# Substitutions in a nanobody modelled against a VapC family toxin

The starting design is a 120-residue nanobody, modelled against one face of a type II toxin-antitoxin system VapC family toxin from Actinomycetota. Every structure and outcome here is computed, with no laboratory measurement behind it.

Target sequence: MKLLLDTHAFLWLTLGDDRLPQSARMIIDASDDIVLSTASVWEAEIKRAAGRLRVPPVEASAHAAGIPVIPVTATEATHAAGLPRHHRDPFDRMLVAQAQLSSRVLITRDADLRSYAVAVAW

Starting nanobody: EVQLVESGGGLVQPGGSLRLSCTTSTSLSSVDVMGWYRQAPGKQRELVASISSEGKTNYADSMKGRFTISRDNARNTVFLEMNNLTTEDTAVYYCNALILEPNGIFQEYWGQGTQVTVSS

The predicted pose of the binder on its target:
């Protein structure tokens, strides 16, 4: 099972935060292929730079956890731009696009992303 | 609707062993992750062990070396072998299944639980 972590799922996983539910931990533990998007690194680092998020540097945390950070490709960006319009920020749209194109289950608390044709878990 | 039925609980003395079974109403090969949880009185339910459809196992740190999860696809059954039990292992043990449904959502299914009591 191939997974893509959203920003909060990644942070809660790496910080040992109990807000990550045990069902998500079970799916993560069962997977041999877990990645973080560069889009999520960017989102989190914007918040860190603004003082709104107090966590270690995100790329270093991914490396320490053995979680590869995947790039955003032009094909993925084009796909994300064409998604059905919802009131969603571009980071979420990029994650949906990357998950769809790579056949990954998106680990996310955001119930609204279930409206897309993407497998989600929480 | 998927149904899970646990069995094998009971009373055992400290140092003893038990084997729990969980039988699924669906083909076990179609279940993405099977797990065992436990809940002691007044405590939160905690994951004990999990096994993927491909046989990958994971254990809570406190259970390593004492508990073994395994699966038998022909019988649609997952087992938890518990050895060297202590009174701290007394709890209701629950079987759990995670299945990716056709609508793209993982569904979580629970058994009714089986009581394990470790007492001298």
């Amino acid at each position: 099972m191939k997974l893509l972590l959203d920003t909060h799922a990644f942070l809660w996983l790496t910080l040992g935060d109990d807000r990550l539910p045990q069902s998500a931990r079970m799916i993560i533990d069962a997977s041999d292929d877990i990645v973080l998007s560069t889009a999520s690194v960017w989102e989190a680092e914007i918040k860190r730079a603004a003082g709104r998020l107090r966590v270690p540097p995100v790329e270093a945390s991914a490396h320490a956890a053995g979680i590869p950070v995947i790039p955003v490709t032009a094909t993925e960006a084009t796909h994300a731009a064409g998604l059905p319009r919802h009131h969603r920020d571009p980071f979420d749209r990029m994650l949906v696009a990357q998950a769809q194109l790579s056949s990954r289950v998106l680990i996310t608390r955001d119930a609204d992303l279930r409206s897309y044709a993407v497998a989600v878990a929480w | 609707e998927v149904q899970l039925v646990e069995s094998g609980g009971g009373l055992v003395q400290p140092g003893g062993s038990l084997r729990l079974s969980c039988t699924t109403s669906t083909s076990l090969s179609s279940v993405d992750v099977m797990g065992w949880y436990r809940q002691a009185p007044g405590k939160q339910r905690e994951l004990v062990a999990s096994i993927s459809s491909e046989g990958k196992t994971n254990y809570a740190d406190s259970m390593k070396g004492r508990f073994t999860i395994s699966r038998d696809n022909a019988r649609n059954t997952v087992f938890l072998e518990m050895n060297n039990l202590t009174t701290e292992d007394t709890a209701v043990y629950y079987c759990n299944a995670l299945i990716l449904e056709p609508n793209g959502i993982f569904q979580e299914y629970w058994g009714q639980g089986t009581q394990v009591t470790v007492s001298s």

Numbering is sequential along each chain and follows no antibody scheme. The nanobody lies across a target helix, with its Val33, Tyr37, Leu47, Ser50 and Leu98 gathered around target Met26. CDR2 meets the end of that helix and the following loop, from target Asp29 to Asp32. CDR3 reaches toward the target's C-terminus, and its Phe106 rests among target Met1, Ile27, Val105 and Ala121.

Each variant is built on the baseline, the best design up to that point, and compared with it. Substitutions are always in the binder.

## G104L

Gly104, in CDR3, makes a backbone-to-backbone hydrogen bond with target Val120. If the binder undergoes G104L, its complex with the target is predicted to form more readily.

Leucine keeps that bond and adds contact with target Ala117, Val118 and Ala119. It probably helps by covering a nonpolar stretch of loop that glycine leaves bare. G104L enters the baseline.

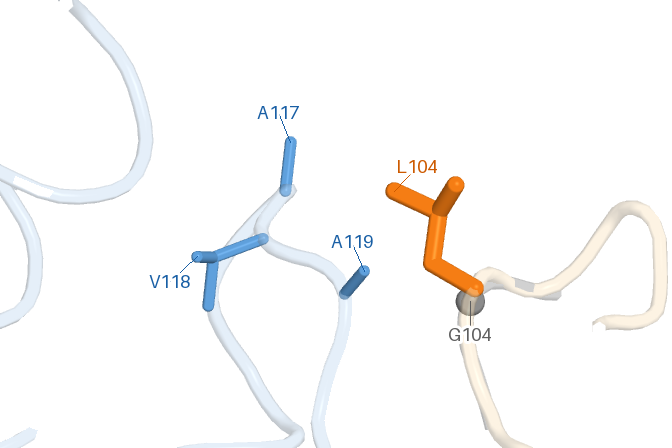
G104L beside target Ala117, Val118 and Ala119, with the old residue gray, the new side chain orange and the target's residues blue. Dashes in these pictures mark polar contacts in a single prediction; the discussion ignores those that don't recur across predictions.

## K56H and L98I

Lys56, in CDR2, forms a salt bridge with target Asp32, hydrogen bonds to the backbone of Asp29 and Ser31, and touches Ala30. Leu98, in CDR3, rests on target Met26 and Ile27. With both substitutions, modelled binding drops sharply.

No reliable arrangement of the complex emerges. The pair alters a polar site and a nonpolar site at once, so this variant cannot assign the loss to either. Neither substitution is kept.

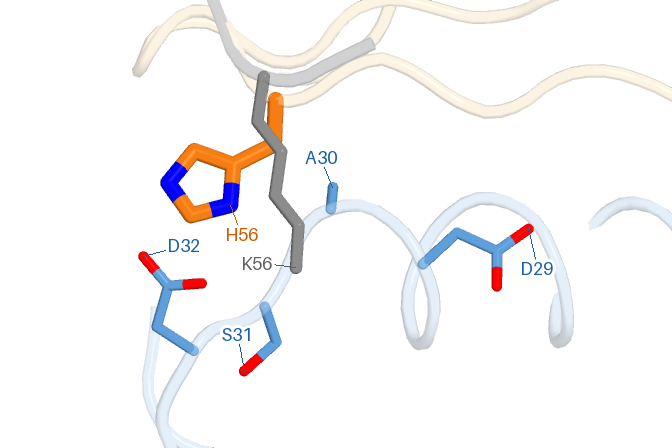
K56H near target Asp29, Ala30, Ser31 and Asp32, with the variant overlaid on the earlier design's pose.

## K56H

Here only Lys56 changes, the binder's link to the target stretch from Asp29 to Asp32. The prediction for K56H is severely impaired binding.

The binder again cannot be placed with confidence, so this substitution is enough to cause a large loss. Histidine is shorter than lysine and mostly neutral, which probably makes it a poor partner for this acidic patch. Lysine stays.

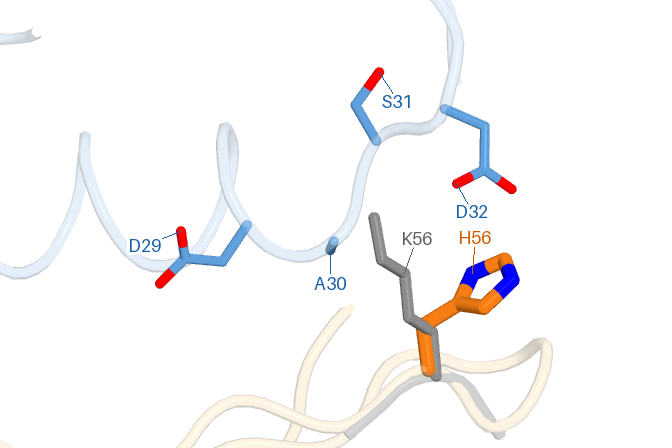
K56H alone, superposed on the earlier design's pose, with target Asp29, Ala30, Ser31 and Asp32.

## D32H and L98I

The binder's own Asp32, in CDR1, only grazes target Met1, while Leu98 lies against target Met26 and Ile27. This variant is expected to bind much less tightly than the baseline.

Its predicted placement is too uncertain for contacts to be read. L98I has now appeared in two unfavorable pairs, which raises suspicion without isolating its effect. The baseline is unchanged.

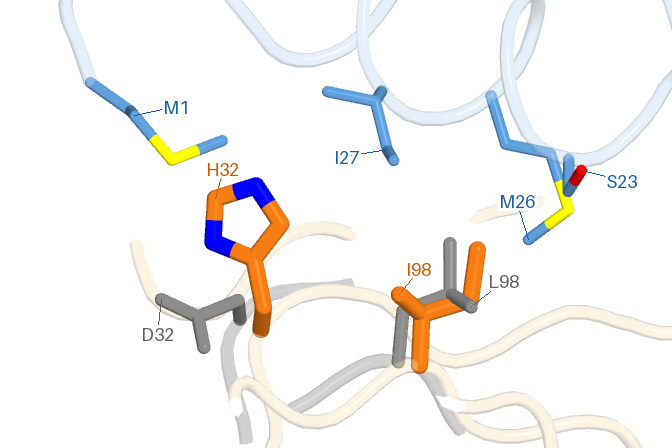
D32H and L98I with target Met1, Ser23, Met26 and Ile27.

## G35A

Gly35, at the end of CDR1, sits at the very edge of contact with target Met26. Against the target, G35A makes for a far worse binder in the prediction.

There is no dependable model of this complex to inspect. One possibility is that even a methyl group crowds the space around Met26 or displaces neighboring binder side chains. Glycine is retained.

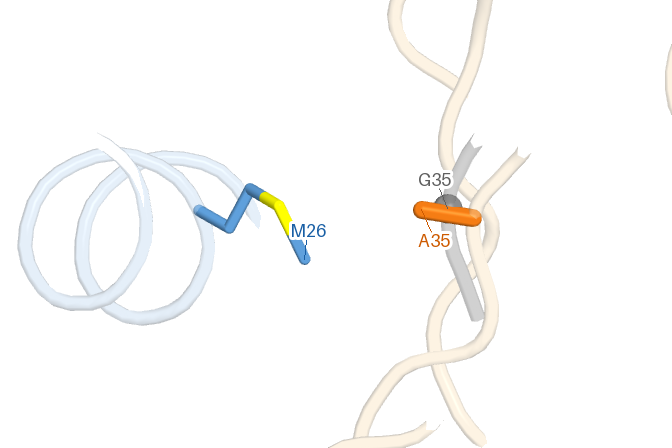
G35A next to target Met26.

## D32H and S50Y

Binder Asp32 makes only marginal contact with target Met1, and Ser50, in CDR2, touches target Met26. With these two substitutions, the complex is predicted to form more readily.

His32 lies against target Met1 and Ile27. Tyr50 spans target Met26 and Asp29 and hydrogen bonds to the latter. The surroundings shift too: binder Lys56 now forms its salt bridge with Asp29, Leu98 reaches Ser23, and Ile105 reaches Val120. A few contacts disappear, including the hydrogen bond from binder Arg45 to target Gln22.

Both rings plausibly cover surface that the smaller residues could not, though their contributions cannot be separated here. Both join the baseline.

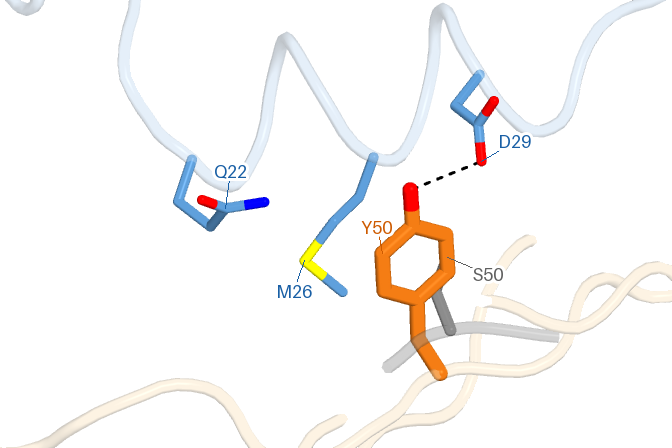
S50Y with target Gln22, Met26 and Asp29.

## K56H with His32 and Tyr50 in place

In this baseline, Lys56 engages target Asp29 through both a salt bridge and a hydrogen bond to its backbone. On trying K56H here, computed binding drops.

The complex holds its shape this time, and His56 makes a hydrogen bond to Asp29, but the salt bridge is gone. Across both backgrounds, the likely lesson is that this site prefers a long, positively charged side chain. Lysine is kept.

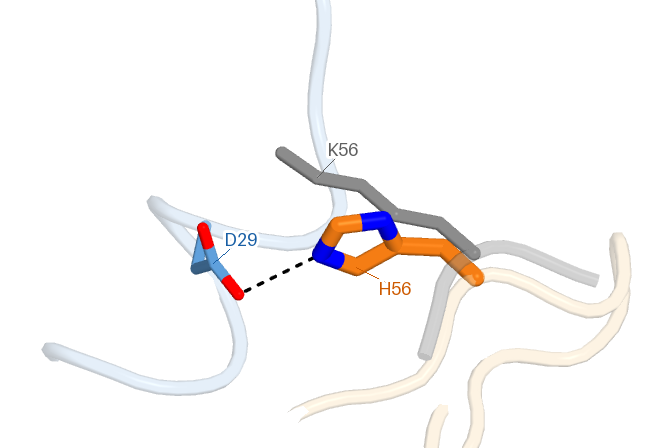
K56H beside target Asp29.

## L98I

Leu98 now rests on target Ser23, Met26 and Ile27, along one side of the helix. The model gives strongly impaired binding for L98I alone.

Isoleucine touches the same three residues, although binder Leu100 loses contact with target Ala119. That hardly explains so large an effect. Branching closer to the backbone may alter the fit or the path of CDR3, which could also have hurt the earlier pairs containing L98I. Leucine remains.

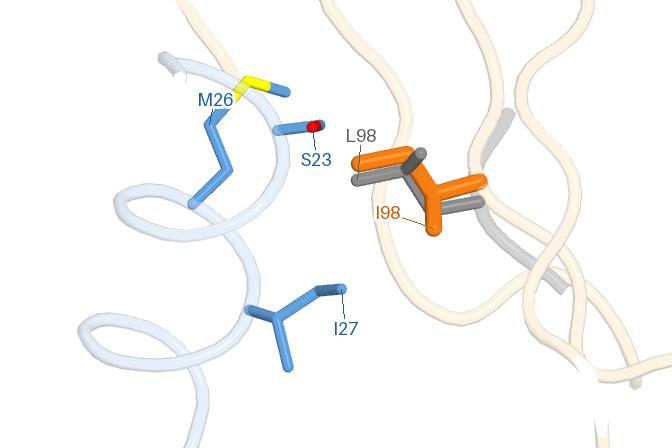
L98I against target Ser23, Met26 and Ile27.

## Y50H

Tyr50 covers target Met26 and Asp29 and makes a hydrogen bond with Asp29. The Y50H variant is predicted to bind less tightly than the baseline.

Histidine preserves those contacts, and binder Tyr37 and Lys56 pick up target Met26 and Ala30, respectively. However, Lys56 loses its salt bridge with Asp29. The smaller ring may support the polar network around that aspartate less well, and tyrosine stays.

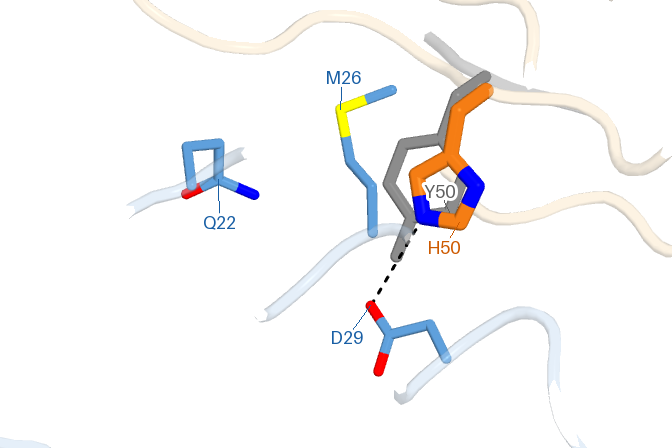
Y50H with target Gln22, Met26 and Asp29.

## H32L

His32 lies against target Met1 and Ile27, both nonpolar. In the model, H32L makes for a much worse binder against this target.

No trustworthy placement is found, so any explanation is tentative. Hydrophobicity alone seems insufficient here, and a flat ring or a polar group may matter. The substitution is discarded.

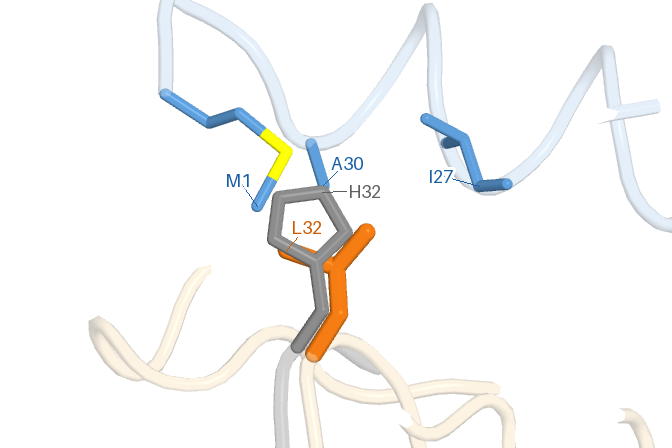
H32L near target Met1, Ile27 and Ala30.

## H32Y

This variant also replaces His32, the CDR1 contact with target Met1 and Ile27. If the binder undergoes H32Y, the complex is expected to form more readily.

Tyrosine keeps both contacts, adds target Ala30, and hydrogen bonds to the backbone of Ile27, Ala30 and Ser31. Backbone groups at the end of a helix often lack partners within it. Tyrosine probably suits the site because its ring covers nonpolar side chains while its hydroxyl reaches those groups. H32Y is carried forward.

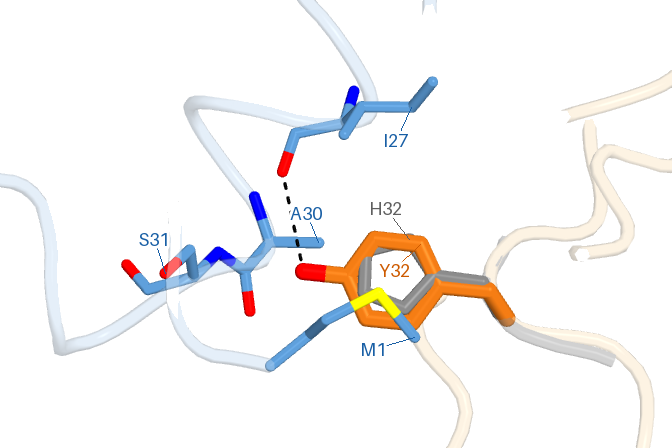
H32Y with target Met1, Ile27, Ala30 and Ser31.

## Y32I

Tyr32 ties target Met1 to the helix end through ring contacts and hydrogen bonds to the backbone. With Y32I, modelled binding falls steeply.

Isoleucine touches only Met1, and the hydrogen bonds vanish. Together with the leucine result, this suggests that position 32 needs a ring with hydrogen-bonding ability, which neither aliphatic residue offers. Tyrosine is retained.

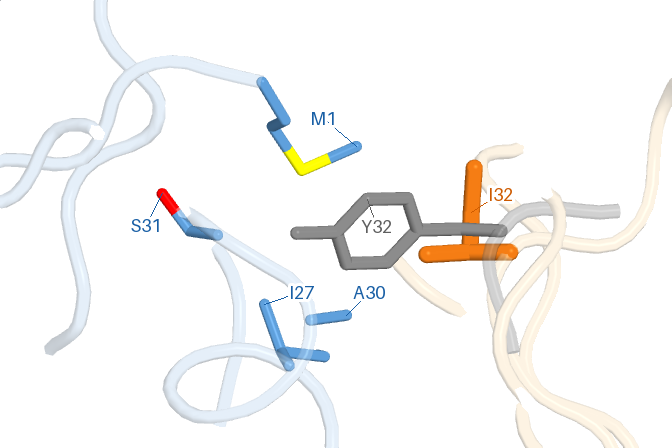
Y32I with target Met1, Ile27, Ala30 and Ser31.

## L104F

Leu104 covers target Ala117, Val118 and Ala119, while its backbone bonds to that of Val120. The prediction for L104F is greatly impaired binding.

Phenylalanine keeps the backbone bond and two of the contacts but misses Ala117. Elsewhere, binder Ser52 parts from target Ala30. These changes are modest for the size of the loss, but a rigid ring may follow this loop less closely than leucine does. The baseline keeps leucine.

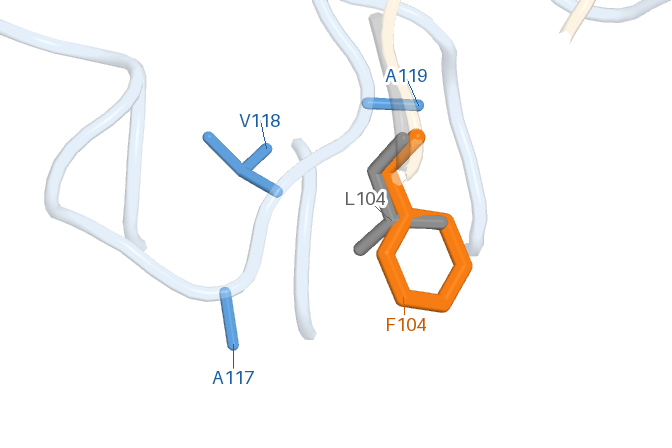
L104F beside target Ala117, Val118 and Ala119.

## Y50F

Tyr50 rests on target Met26 and Asp29, and Y50F removes the hydroxyl that bonds to Asp29. This variant is computed to bind less tightly than the baseline.

Phenylalanine still covers both residues and also reaches Ala30, but the hydrogen bond is lost. So are binder Lys56's salt bridge with Asp29 and Tyr32's bond to the Ala30 backbone. Since histidine also falls short, the site appears to favor tyrosine's combination of length and polar tip. Tyr50 stays.

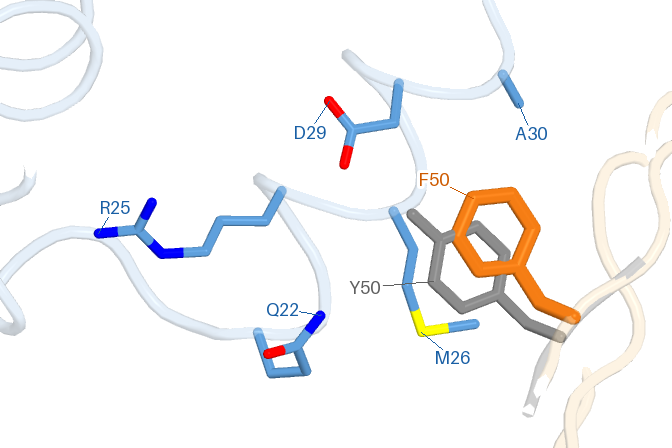
Y50F among target Gln22, Arg25, Met26, Asp29 and Ala30.

## L98P and L100I

In CDR3, Leu98 contacts target Ser23, Met26 and Ile27, and Leu100 contacts target Met1 and Ala119. Together, the substitutions make for a far worse predicted binder.

Pro98 loses Ser23 and Ile100 loses Ala119. Binder Leu104 gives up Ala119 and its backbone bond with Val120, and Asn58 loses a hydrogen bond to target Asp29. Proline's constrained backbone or isoleucine's branching could reshape CDR3, but the pair does not reveal which is responsible. Neither is adopted.

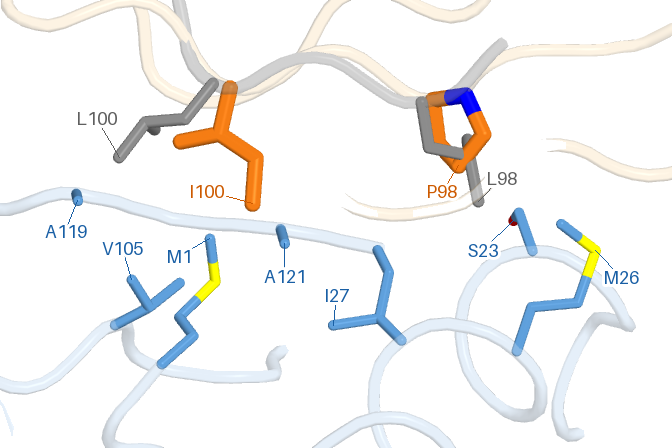
L98P and L100I with target Met1, Ser23, Met26, Ile27, Val105, Ala119 and Ala121.

## N96W

Asn96, at the base of CDR3, only brushes target Met26. If the binder undergoes N96W, the complex is predicted to form much less readily.

Tryptophan does make fuller contact with Met26. However, binder Val33 loses that same residue, Tyr37 loses target Gln22, and Tyr32 loses its bond to the Ala30 backbone. The bulky ring seems to win its contact by displacing others. Asparagine is kept.

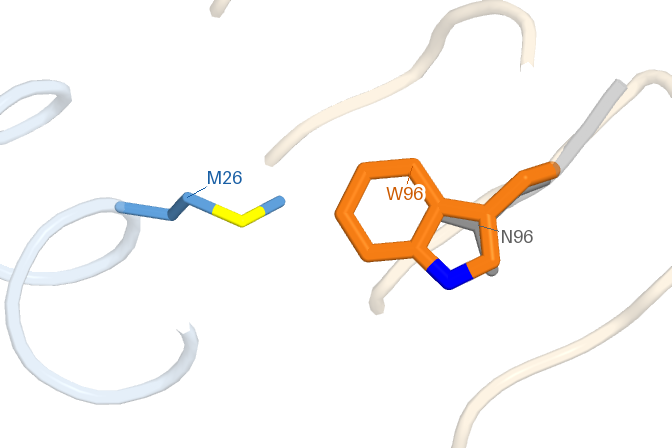
N96W at target Met26, with the old binder overlaid on the new pose.

## L98M

Leu98 sits against target Ser23, Met26 and Ile27, and L98M replaces it with an unbranched side chain of similar size. Predicted binding drops sharply.

Methionine touches the same three residues, but binder Val33 loses target Met26 and Tyr32 loses its bond to the Ala30 backbone. The contacts explain this only in part. Because isoleucine also fares badly, leucine's particular shape probably matters, and it stays.

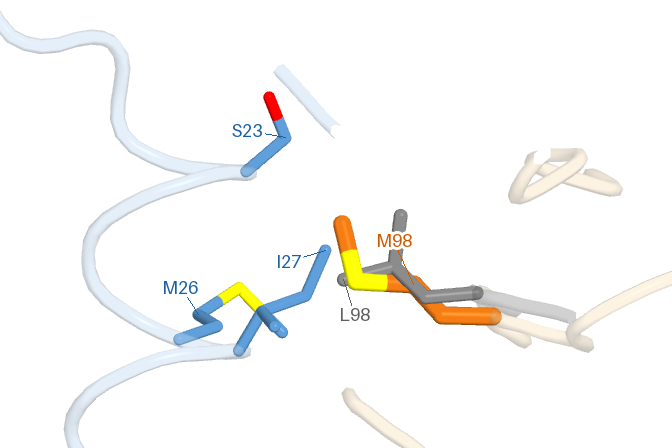
L98M against target Ser23, Met26 and Ile27.

## The resulting design and what the target favors

The best design is the baseline established by H32Y. Relative to the start it carries D32Y, S50Y and G104L, and it is predicted to bind far better, with a confidently modelled interface.

Final nanobody: EVQLVESGGGLVQPGGSLRLSCTTSTSLSSVYVMGWYRQAPGKQRELVAYISSEGKTNYADSMKGRFTISRDNARNTVFLEMNNLTTEDTAVYYCNALILEPNLIFQEYWGQGTQVTVSS

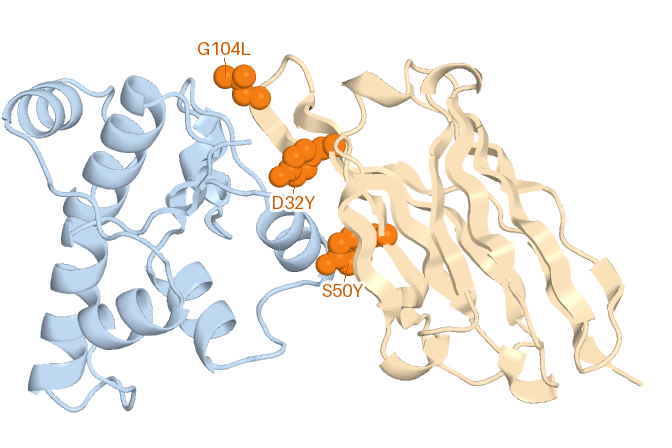
The whole final complex, with the target pale blue, the binder pale orange and the side chains that differ from the start as orange spheres.

Along the target helix, the predictions favor a close nonpolar fit around Met26 and Ile27, with leucine at binder position 98. At the helix end they favor rings with polar tips: Tyr32 for the exposed backbone and Tyr50 for target Asp29. That aspartate also receives a salt bridge from binder Lys56 and a hydrogen bond from Asn58.

At the target's C-terminal loop, the predictions favor leucine at binder position 104, covering Ala117 to Ala119. Binder Leu104 and Phe106 both pair their backbones with target Val120, and Phe106 and Leu100 add nonpolar contacts, although neither of those two is tested by a single substitution. Also untested is binder Glu54, which lies close to the like-charged target Asp32.

The predictions disfavor added bulk at binder positions 35 and 96, leucine or isoleucine at 32, histidine or phenylalanine at 50, histidine at 56, and phenylalanine at 104. Even isoleucine and methionine are poor replacements at 98. In these models, a larger side chain helps when it suits the shape and polarity of its patch and leaves most of the surrounding contacts in place.